# Editing a nanobody against Bacillus pumilus acylphosphatase

The target is acylphosphatase from Bacillus pumilus, a small enzyme that hydrolyses acyl phosphates.

Target sequence: MIHYHAIITGRVQGVGFRYFVQGEAVNRGMKGWVRNTDEGHVELKVEGEQQEVLDFLKTVRKGSPFSKVTDMQMEQLPEFAHYQDFRIKG

The binder is a 123-residue nanobody, starting from: EVQLVESGGGLVQPGRSLTLSCAASGFTISGKAVGWYRQAPGKQRELVAAIDSDGTGYADSVKGRFTISRDNAKNSIYLQMNSLRPEDTALYYCAIWRPLYDSSGELYSKIYWGQGTQVTVSS

This is the structural model for those sequences.
């Protein structure tokens, strides 16, 4: 089990990116959330099995056909939040 | 209770068209995000098209061939599929995102799925 926080930059708002992220998370059994930020970025937090979380983050970095990810800042978090599902916040 | 029922799937020849429909009940789709996913045998479910308040998006593999639409008066979502190819063969799922508040008062969107309608494209 690992816990990550990420900020995704690029053409990532208004293009269905959050729905892409949620779909990928659900397919992989990931828990957490994703939201649009006021600065025009996308923010997420995710928990799950180590390899699945890393594969999920790699897929998010590639982006969806609807979006263009230009940067992704990631940080592993030391504490777990114990999310029960994967939500789109906001 | 939210329910989504897809219809309109079938067996068609390459190059033909189909229109998928999704009837929603227990929830009004107006103003909400809606979409279509598909899952081909042995593959992960993938987002094909979506509408929300910010715009409409399509997967590159279907752009120019598929069109998502909605009819709020009928509480229904559609996917017009033109120029169908064998690689479009999949179980197609309607999806909606329902806005809800959690116990702390934070707004979030919960996804709801239908059971799917099969589209098979082959000679």
């Amino acid at each position: 089990m690992i816990h990550y926080h990420a900020i995704i930059t690029g053409r990532v708002q208004g293009v269905g990116f959050r729905y892409f992220v949620q779909g990928e998370a659900v397919n992989r059994g990931m828990k957490g959330w994703v939201r649009n930020t006021d600065e025009g970025h996308v923010e997420l937090k995710v928990e799950g099995e180590q390899q699945e979380v890393l594969d999920f983050l790699k897929t998010v970095r590639k982006g969806s056909p609807f979006s263009k990810v230009t940067d992704m800042q990631m940080e592993q978090l030391p504490e777990f939040a114990h999310y029960q599902d994967f939500r789109i916040k906001g | 209770e939210v329910q989504l029922v897809e219809s309109g799937g079938g067996l068609v020849q390459p190059g033909r068209s189909l229109t998928l429909s999704c009837a929603a009940s227990g929830f009004t789709i107006s103003g909400k995000a809606v979409g279509w996913y598909r899952q081909a045998p042995g593959k992960q479910r993938e987002l094909v098209a979506a509408i929300d308040s910010d715009g409409t998006g399509y997967a590159d593999s279907v752009k120019g061939r598929f069109t998502i639409s909605r009819d709020n008066a009928k509480n229904s979502i559609y996917l017009q599929m033109n120029s169908l190819r064998p690689e479009d063969t999949a179980l197609y799922y309607c999806a909606i995102w329902r806005p809800l508040y959690d116990s702390s008062g934070e707004l979030y969107s919960k996804i709801y799925w239908g059971q799917g309608t099969q589209v098979t494209v082959s000679s």

The site on the target spans the G14–G16 loop, the helix carrying R18, Y19, Q22 and N27, the P65–F66 loop, and the final strand and tail, R87–G90. Numbering is sequential along each chain and follows no antibody scheme.

All structures and outcomes here are computed predictions, not laboratory measurements. Each step edits the best binder so far, called the template.

## Step 1: D102G and I111Y

In the binder's CDR3 loop, D102 forms a salt bridge with target R87, and I111 rests against target Q22. With glycine and tyrosine in their places, the design ranks worse and the template stays. No reliable binding arrangement emerges. Losing the charge pair or crowding the helix could be responsible.

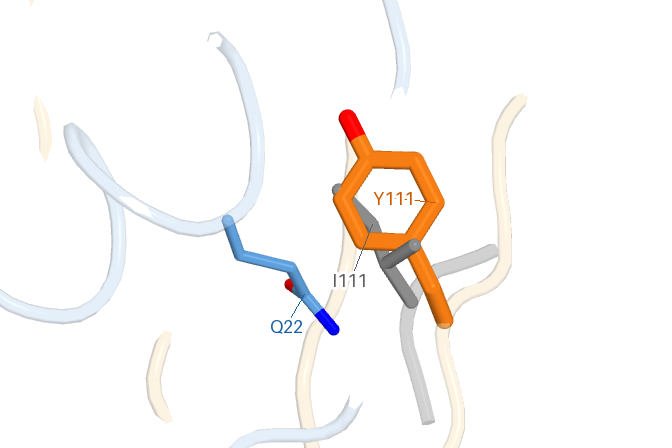
I111Y near target Q22, with the variant laid onto the earlier pose; the old side chain is gray, the new one orange and the target blue. The close-ups each come from a single predicted structure, whose polar contacts are dashed; only those that persist from model to model count as bonds in the text.

## Step 2: D52E and G55N

In CDR2, D52 lies against target Y19, while G55 only grazes target G14. Computed binding goes up with these edits, and both enter the template.

E52 keeps the Y19 contact, touches target G14, hydrogen-bonds to the backbone of target G16 and forms a salt bridge with target R18. Its extra methylene probably brings the carboxylate within reach of these partners. N55 adds a hydrogen bond to the G14 backbone, so either edit may contribute. Binder D54 and I111 lose their packing.

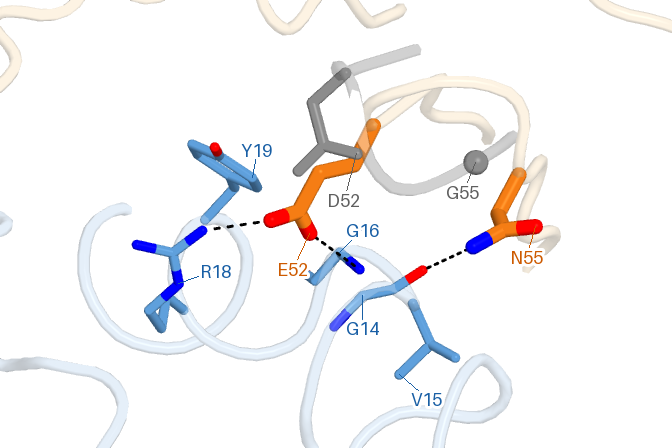
D52E and G55N beside target G14, V15, G16, R18 and Y19.

## Step 3: E52S and Y108N

Serine replaces E52, which engages the target's glycine loop, R18 and Y19, and asparagine replaces Y108, which lies against target R87. The result is a large predicted loss. The binder cannot be placed with confidence, plausibly because shorter side chains weaken two separate patches at once.

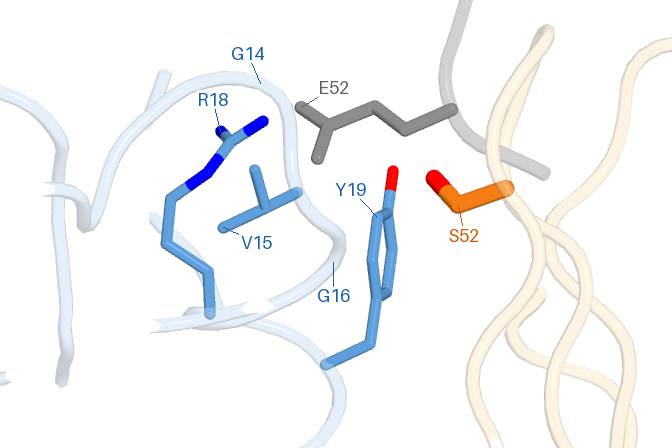
E52S with target G14–G16, R18 and Y19.

## Step 4: E52D and S109V

E52, the partner of target R18, returns to aspartate. Valine replaces S109, which touches target I88 and pairs with its backbone. The modelled interface deteriorates.

D52 still reaches target G16 and Y19 but makes no salt bridge. V109 contacts target Y19, Q22 and I88 without the backbone pairing to I88. The binder shifts, and its L107 releases target G90. Either the shorter acid or the disturbed pairing could explain the loss.

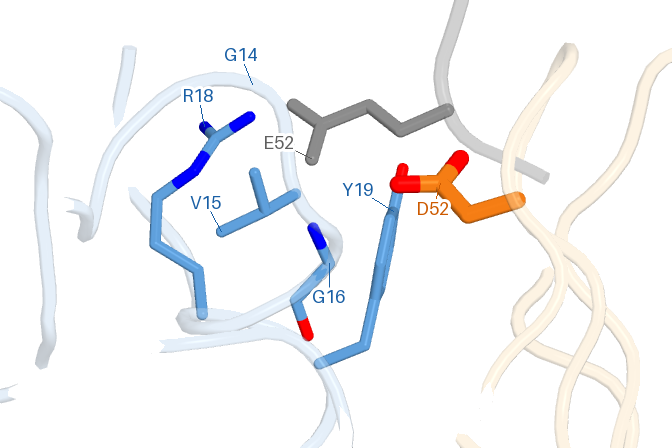
E52D alongside target G14–G16, R18 and Y19.

## Step 5: E52V and Y108M

Valine removes the charge that E52 offers target R18, while methionine removes the ring that Y108 sets against target R87. Together they are expected to reduce affinity.

M108 still meets R87, but V52 touches only target G16, and binder N55 loses its hydrogen bond. The missing polar network is the likelier cause, since valine's side chain can form neither hydrogen bonds nor salt bridges.

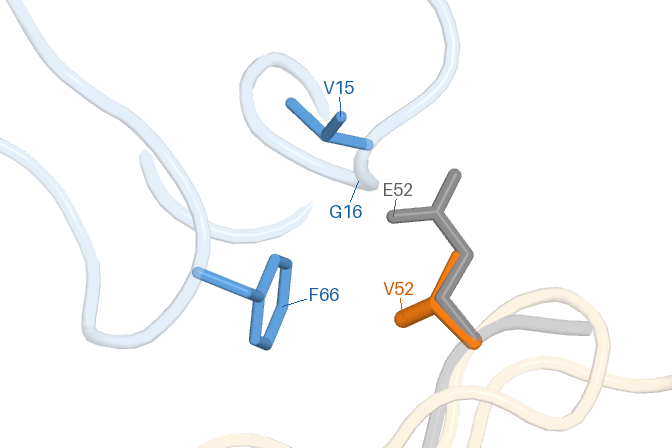
E52V near target V15, G16 and F66, with the old binder laid onto the new pose.

## Step 6: L107F and Y108W

Binder L107 touches target G90 and pairs with its backbone, next to the contact between Y108 and target R87. When both positions take larger, aromatic side chains, the design ranks worse.

F107 keeps the backbone bond but loses the packing, and W108 still lies on R87. The rings may fit the target's tail less closely, though the contacts change little.

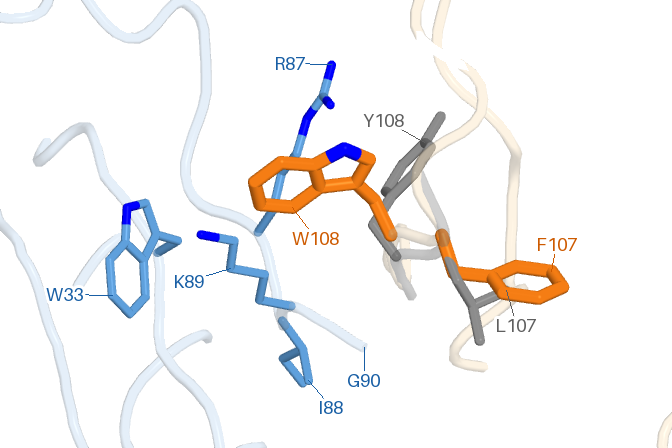
L107F and Y108W with target W33 and R87–G90.

## Step 7: G57R and L107I

G57 in CDR2, at the fringe of target F66, becomes arginine, and L107, on target G90, becomes isoleucine. Computed binding goes down, and no dependable pose is found. Arginine may lack room where glycine sat, or isoleucine's branching near the backbone may disturb the pairing with G90.

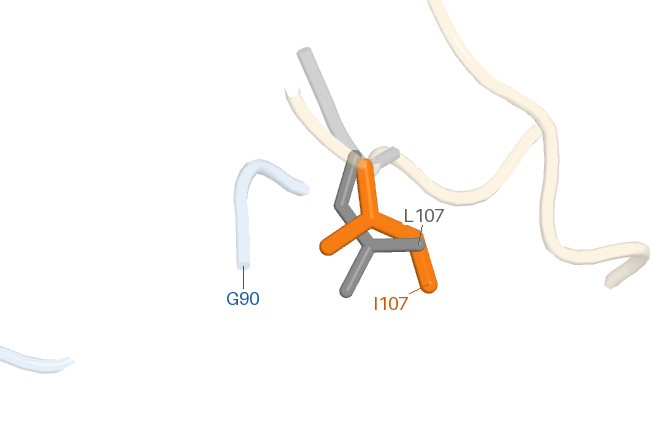
L107I next to target G90.

## Step 8: A50I and L107R

A50 in CDR2 scarcely reaches target F66, while L107 sits against target G90. Introducing isoleucine and arginine gives a predicted gain, and both are carried forward.

I50 contacts target Y19 and F66, apparently filling a hydrophobic space between the rings. R107 preserves leucine's contacts and adds a hydrogen bond to the G90 backbone. Elsewhere, binder K110 pairs with target D85 and contacts with target Q22 grow, although binder D102 loses its salt bridge. The credit cannot be divided between the edits.

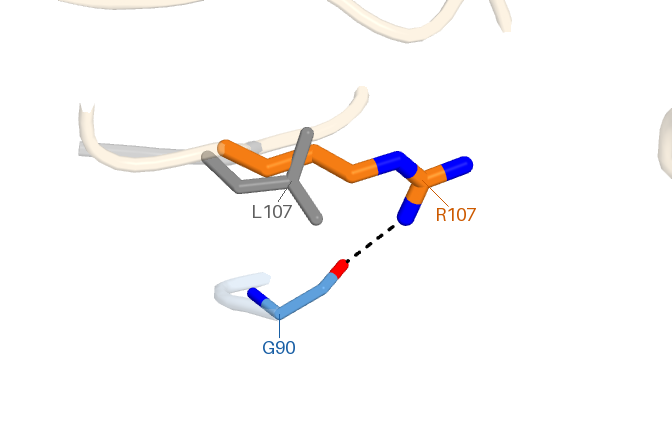
L107R next to target G90.

## Step 9: A59V and I111N

Binder A59 brushes target P65, and I111 lies against target Q22 with a backbone hydrogen bond to it. With valine and asparagine there, the modelled interface improves, making this the template.

Neither new residue makes much contact, so local interactions do not explain the gain. The binder may settle differently: its Q44 now meets target N27, its I50 reaches target G16, and its L47 trades target F20 and F66 for Y19.

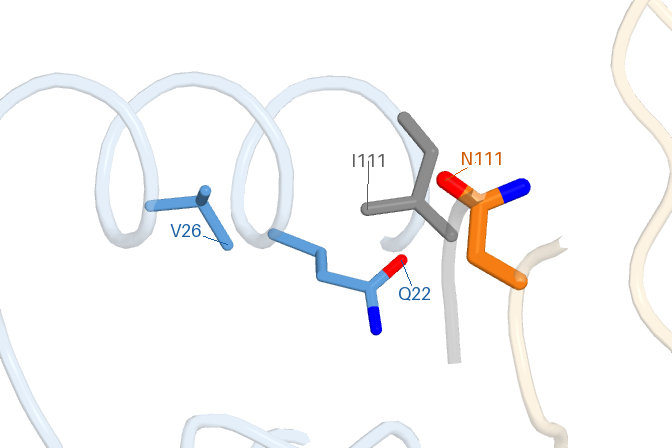
I111N near target Q22 and V26.

## Step 10: I50A and N111I

Two binder positions revert: I50, which contacts target G16, Y19 and F66, and N111, which skims target Q22. The variant ranks far worse.

A50 retains only F66, while I111 gains contact with target Q22 and V26. Emptying the space beside Y19 is a likely cost, but I111 may also hold the binder in a less favorable position.

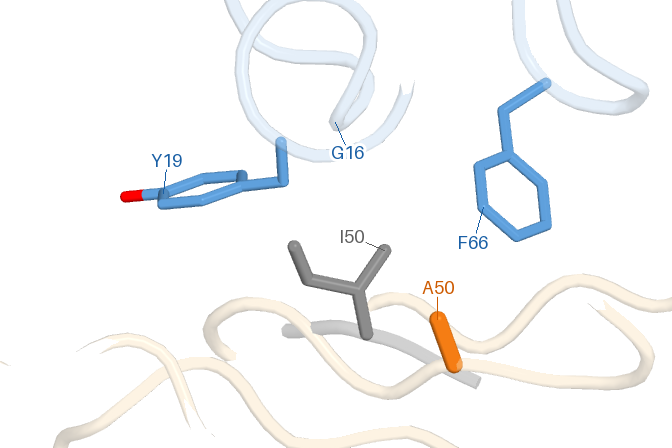
I50A among target G16, Y19 and F66.

## Step 11: R107Y and N111I

Tyrosine replaces R107, which hydrogen-bonds to target G90, and N111, near target Q22, again becomes isoleucine. Computed binding falls sharply.

Y107 loses the bonds to G90 and hardly meets the tail. I111 again contacts target Q22 and V26, and binder Q44 again loses its packing against target N27. Releasing the tail probably hurts, though N111I, common to both large losses, is also suspect.

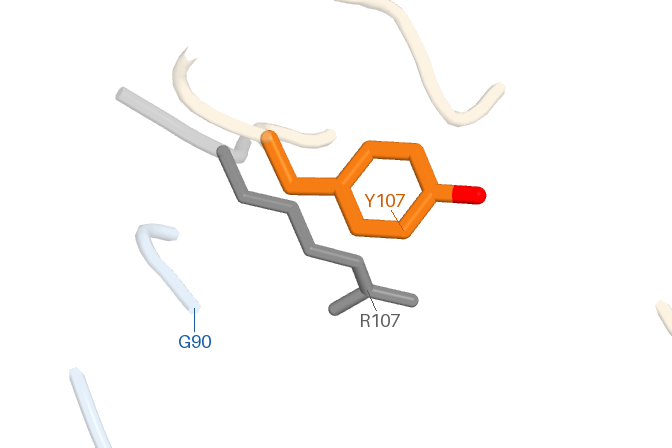
R107Y next to target G90.

## Step 12: A33R and N55D

A33 in CDR1 rests on target Y19, and N55 bonds to the backbone of target G14. Making both charged is expected to reduce affinity greatly.

The prediction settles on no clear pose. Arginine may be too large beside Y19, while aspartate lacks asparagine's hydrogen-bond donor and adds negative charge near binder E52.

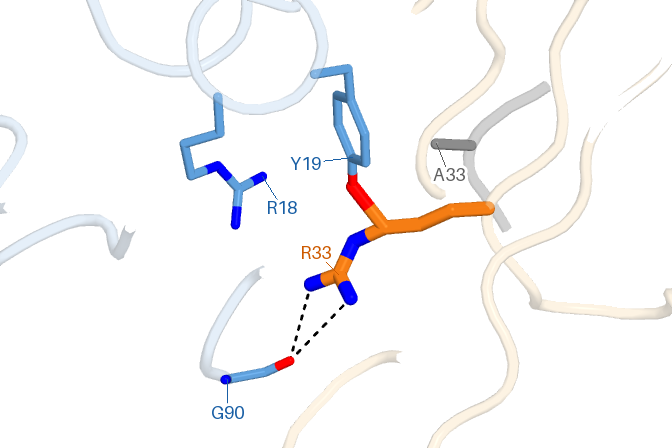
A33R with target R18, Y19 and G90.

## Step 13: W97N and Y108E

W97 in CDR3 lies against target Y19 and hydrogen-bonds to target Q22, while Y108 covers target R87. Exchanging both rings for smaller polar groups brings a large predicted loss.

The binder's placement becomes uncertain. Lost aromatic surface is a reasonable explanation, and any attraction between glutamate and R87 appears insufficient to compensate.

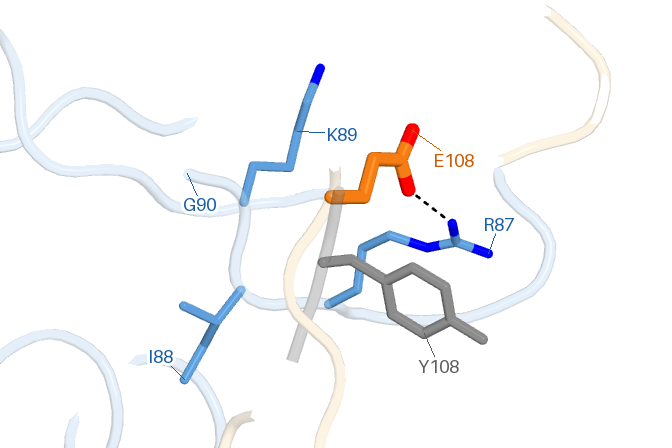
Y108E beside target R87–G90.

## Step 14: W97R and E106D

Arginine takes the place of W97 at target Y19 and Q22, and E106, in marginal contact with target K89, shortens to aspartate. This design ranks far worse and yields no trustworthy pose.

Both variants lacking W97 fare badly, suggesting that its broad ring matters, although neither isolates it. Nearby target R18 might also repel the arginine.

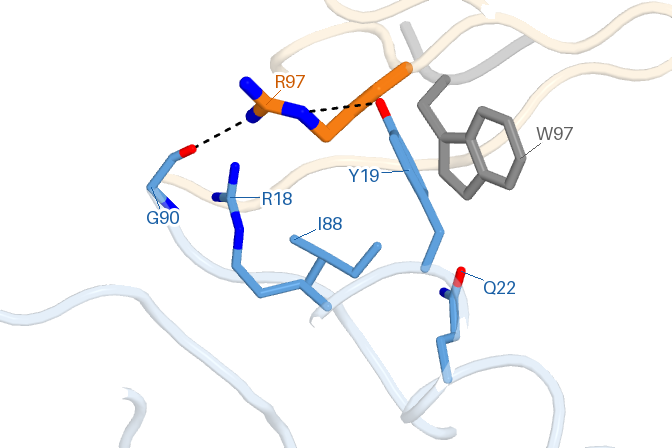
W97R among target R18, Y19, Q22, I88 and G90.

## Step 15: K32Y and S109F

K32 in CDR1 has no consistent target contact, whereas S109 touches target I88 and pairs with its backbone. Tyrosine and phenylalanine here are expected to enhance affinity, and both join the template.

Y32 also lacks a steady partner, and F109 keeps serine's interactions, so the contacts leave the gain unexplained. Phenylalanine may bury more of I88 while preserving the pairing that the valine variant lost.

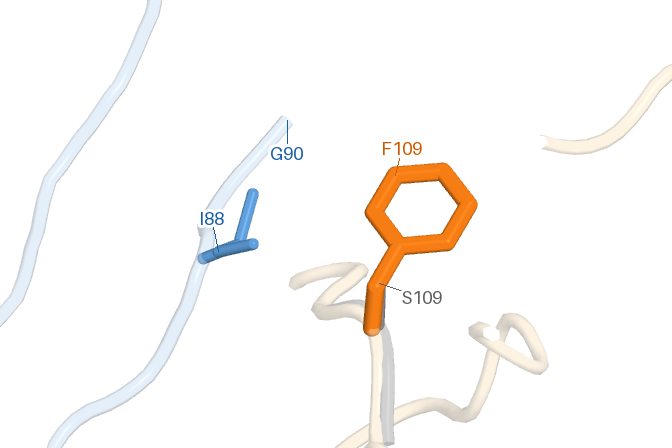
S109F beside target I88 and G90.

## Step 16: E52S and V59W

E52 now bonds to the backbones of target V15 and G16 as well as to R18, while V59 only skirts target P65. With serine and tryptophan substituted, the modelled interface deteriorates markedly.

W59 gains target F20, S64 and P65, but S52 keeps only Y19, and binder I50 loses G16 and F66. The added bulk seemingly cannot replace the glutamate's network, and may itself displace CDR2.

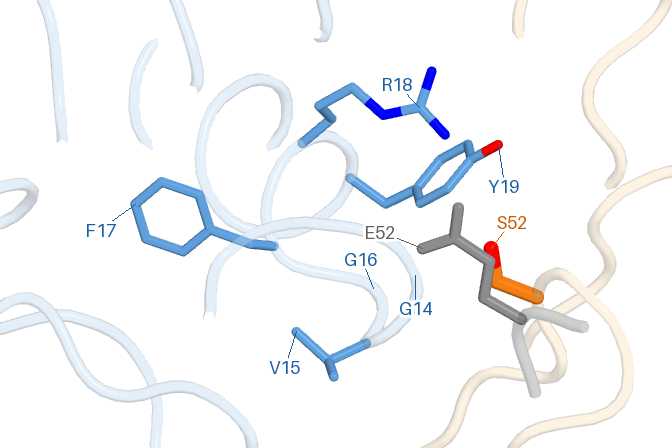
E52S with target G14 through Y19.

## Step 17: Y58V and N111H

Binder Y58 lightly touches target P65 and F66, as N111 does target Q22. Changing them to valine and histidine lowers computed binding, so the template stands.

The new residues remain just as peripheral, and the contacts offer no explanation. Y58 might help support the shape of CDR2.

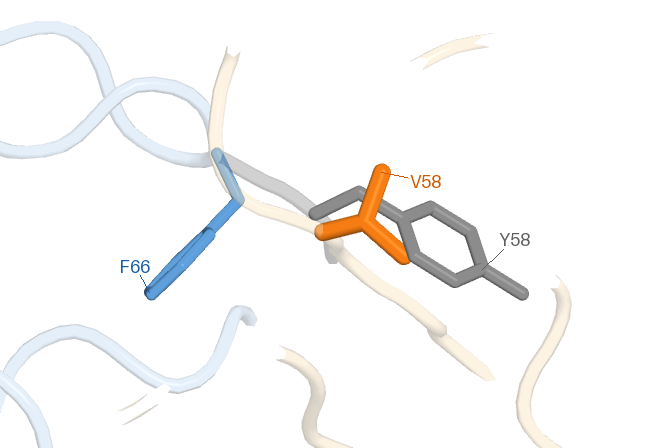
Y58V near target F66.

## The resulting design

The best design comes from step 15 and carries K32Y, A50I, D52E, G55N, A59V, L107R, S109F and I111N. It ranks far better than the start, and its interface is predicted with confidence.

Final sequence: EVQLVESGGGLVQPGRSLTLSCAASGFTISGYAVGWYRQAPGKQRELVAIIESDNTGYVDSVKGRFTISRDNAKNSIYLQMNSLRPEDTALYYCAIWRPLYDSSGERYFKNYWGQGTQVTVSS

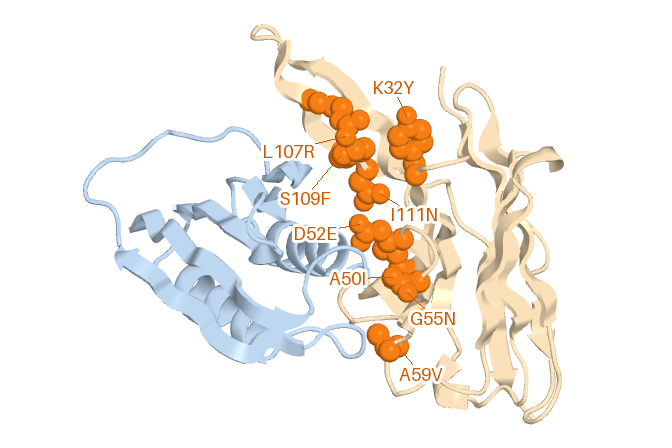
The final complex, with the target pale blue, the binder pale orange and side chains that differ from the start as orange spheres.

## What this target wants from a binder

Because the edits come in pairs, preferences at single positions are inferences. At the target's glycine loop and R18, the predictions favor a long acidic side chain, binder E52, with N55 bonding alongside. Around target Y19 they favor a fitted hydrophobic cluster: small A33, aliphatic L47 and I50, and aromatic W97. Framework Q44 and R45 hold target N27.

Along the target's last strand and tail, the predictions favor intact backbone pairing from binder positions 107 and 109, best with arginine and phenylalanine respectively. Binder Y108 lies against target R87, while acidic D102 and E106 complement target R87 and K89.

The predictions disfavor variants that shorten or neutralize binder E52, shrink I50, replace W97 or Y108, put a ring at 107, or put arginine at 33 or 57. Extra contact alone is a poor guide: binder W59 and I111 touch more of the target, yet the best-ranked design has valine and asparagine there.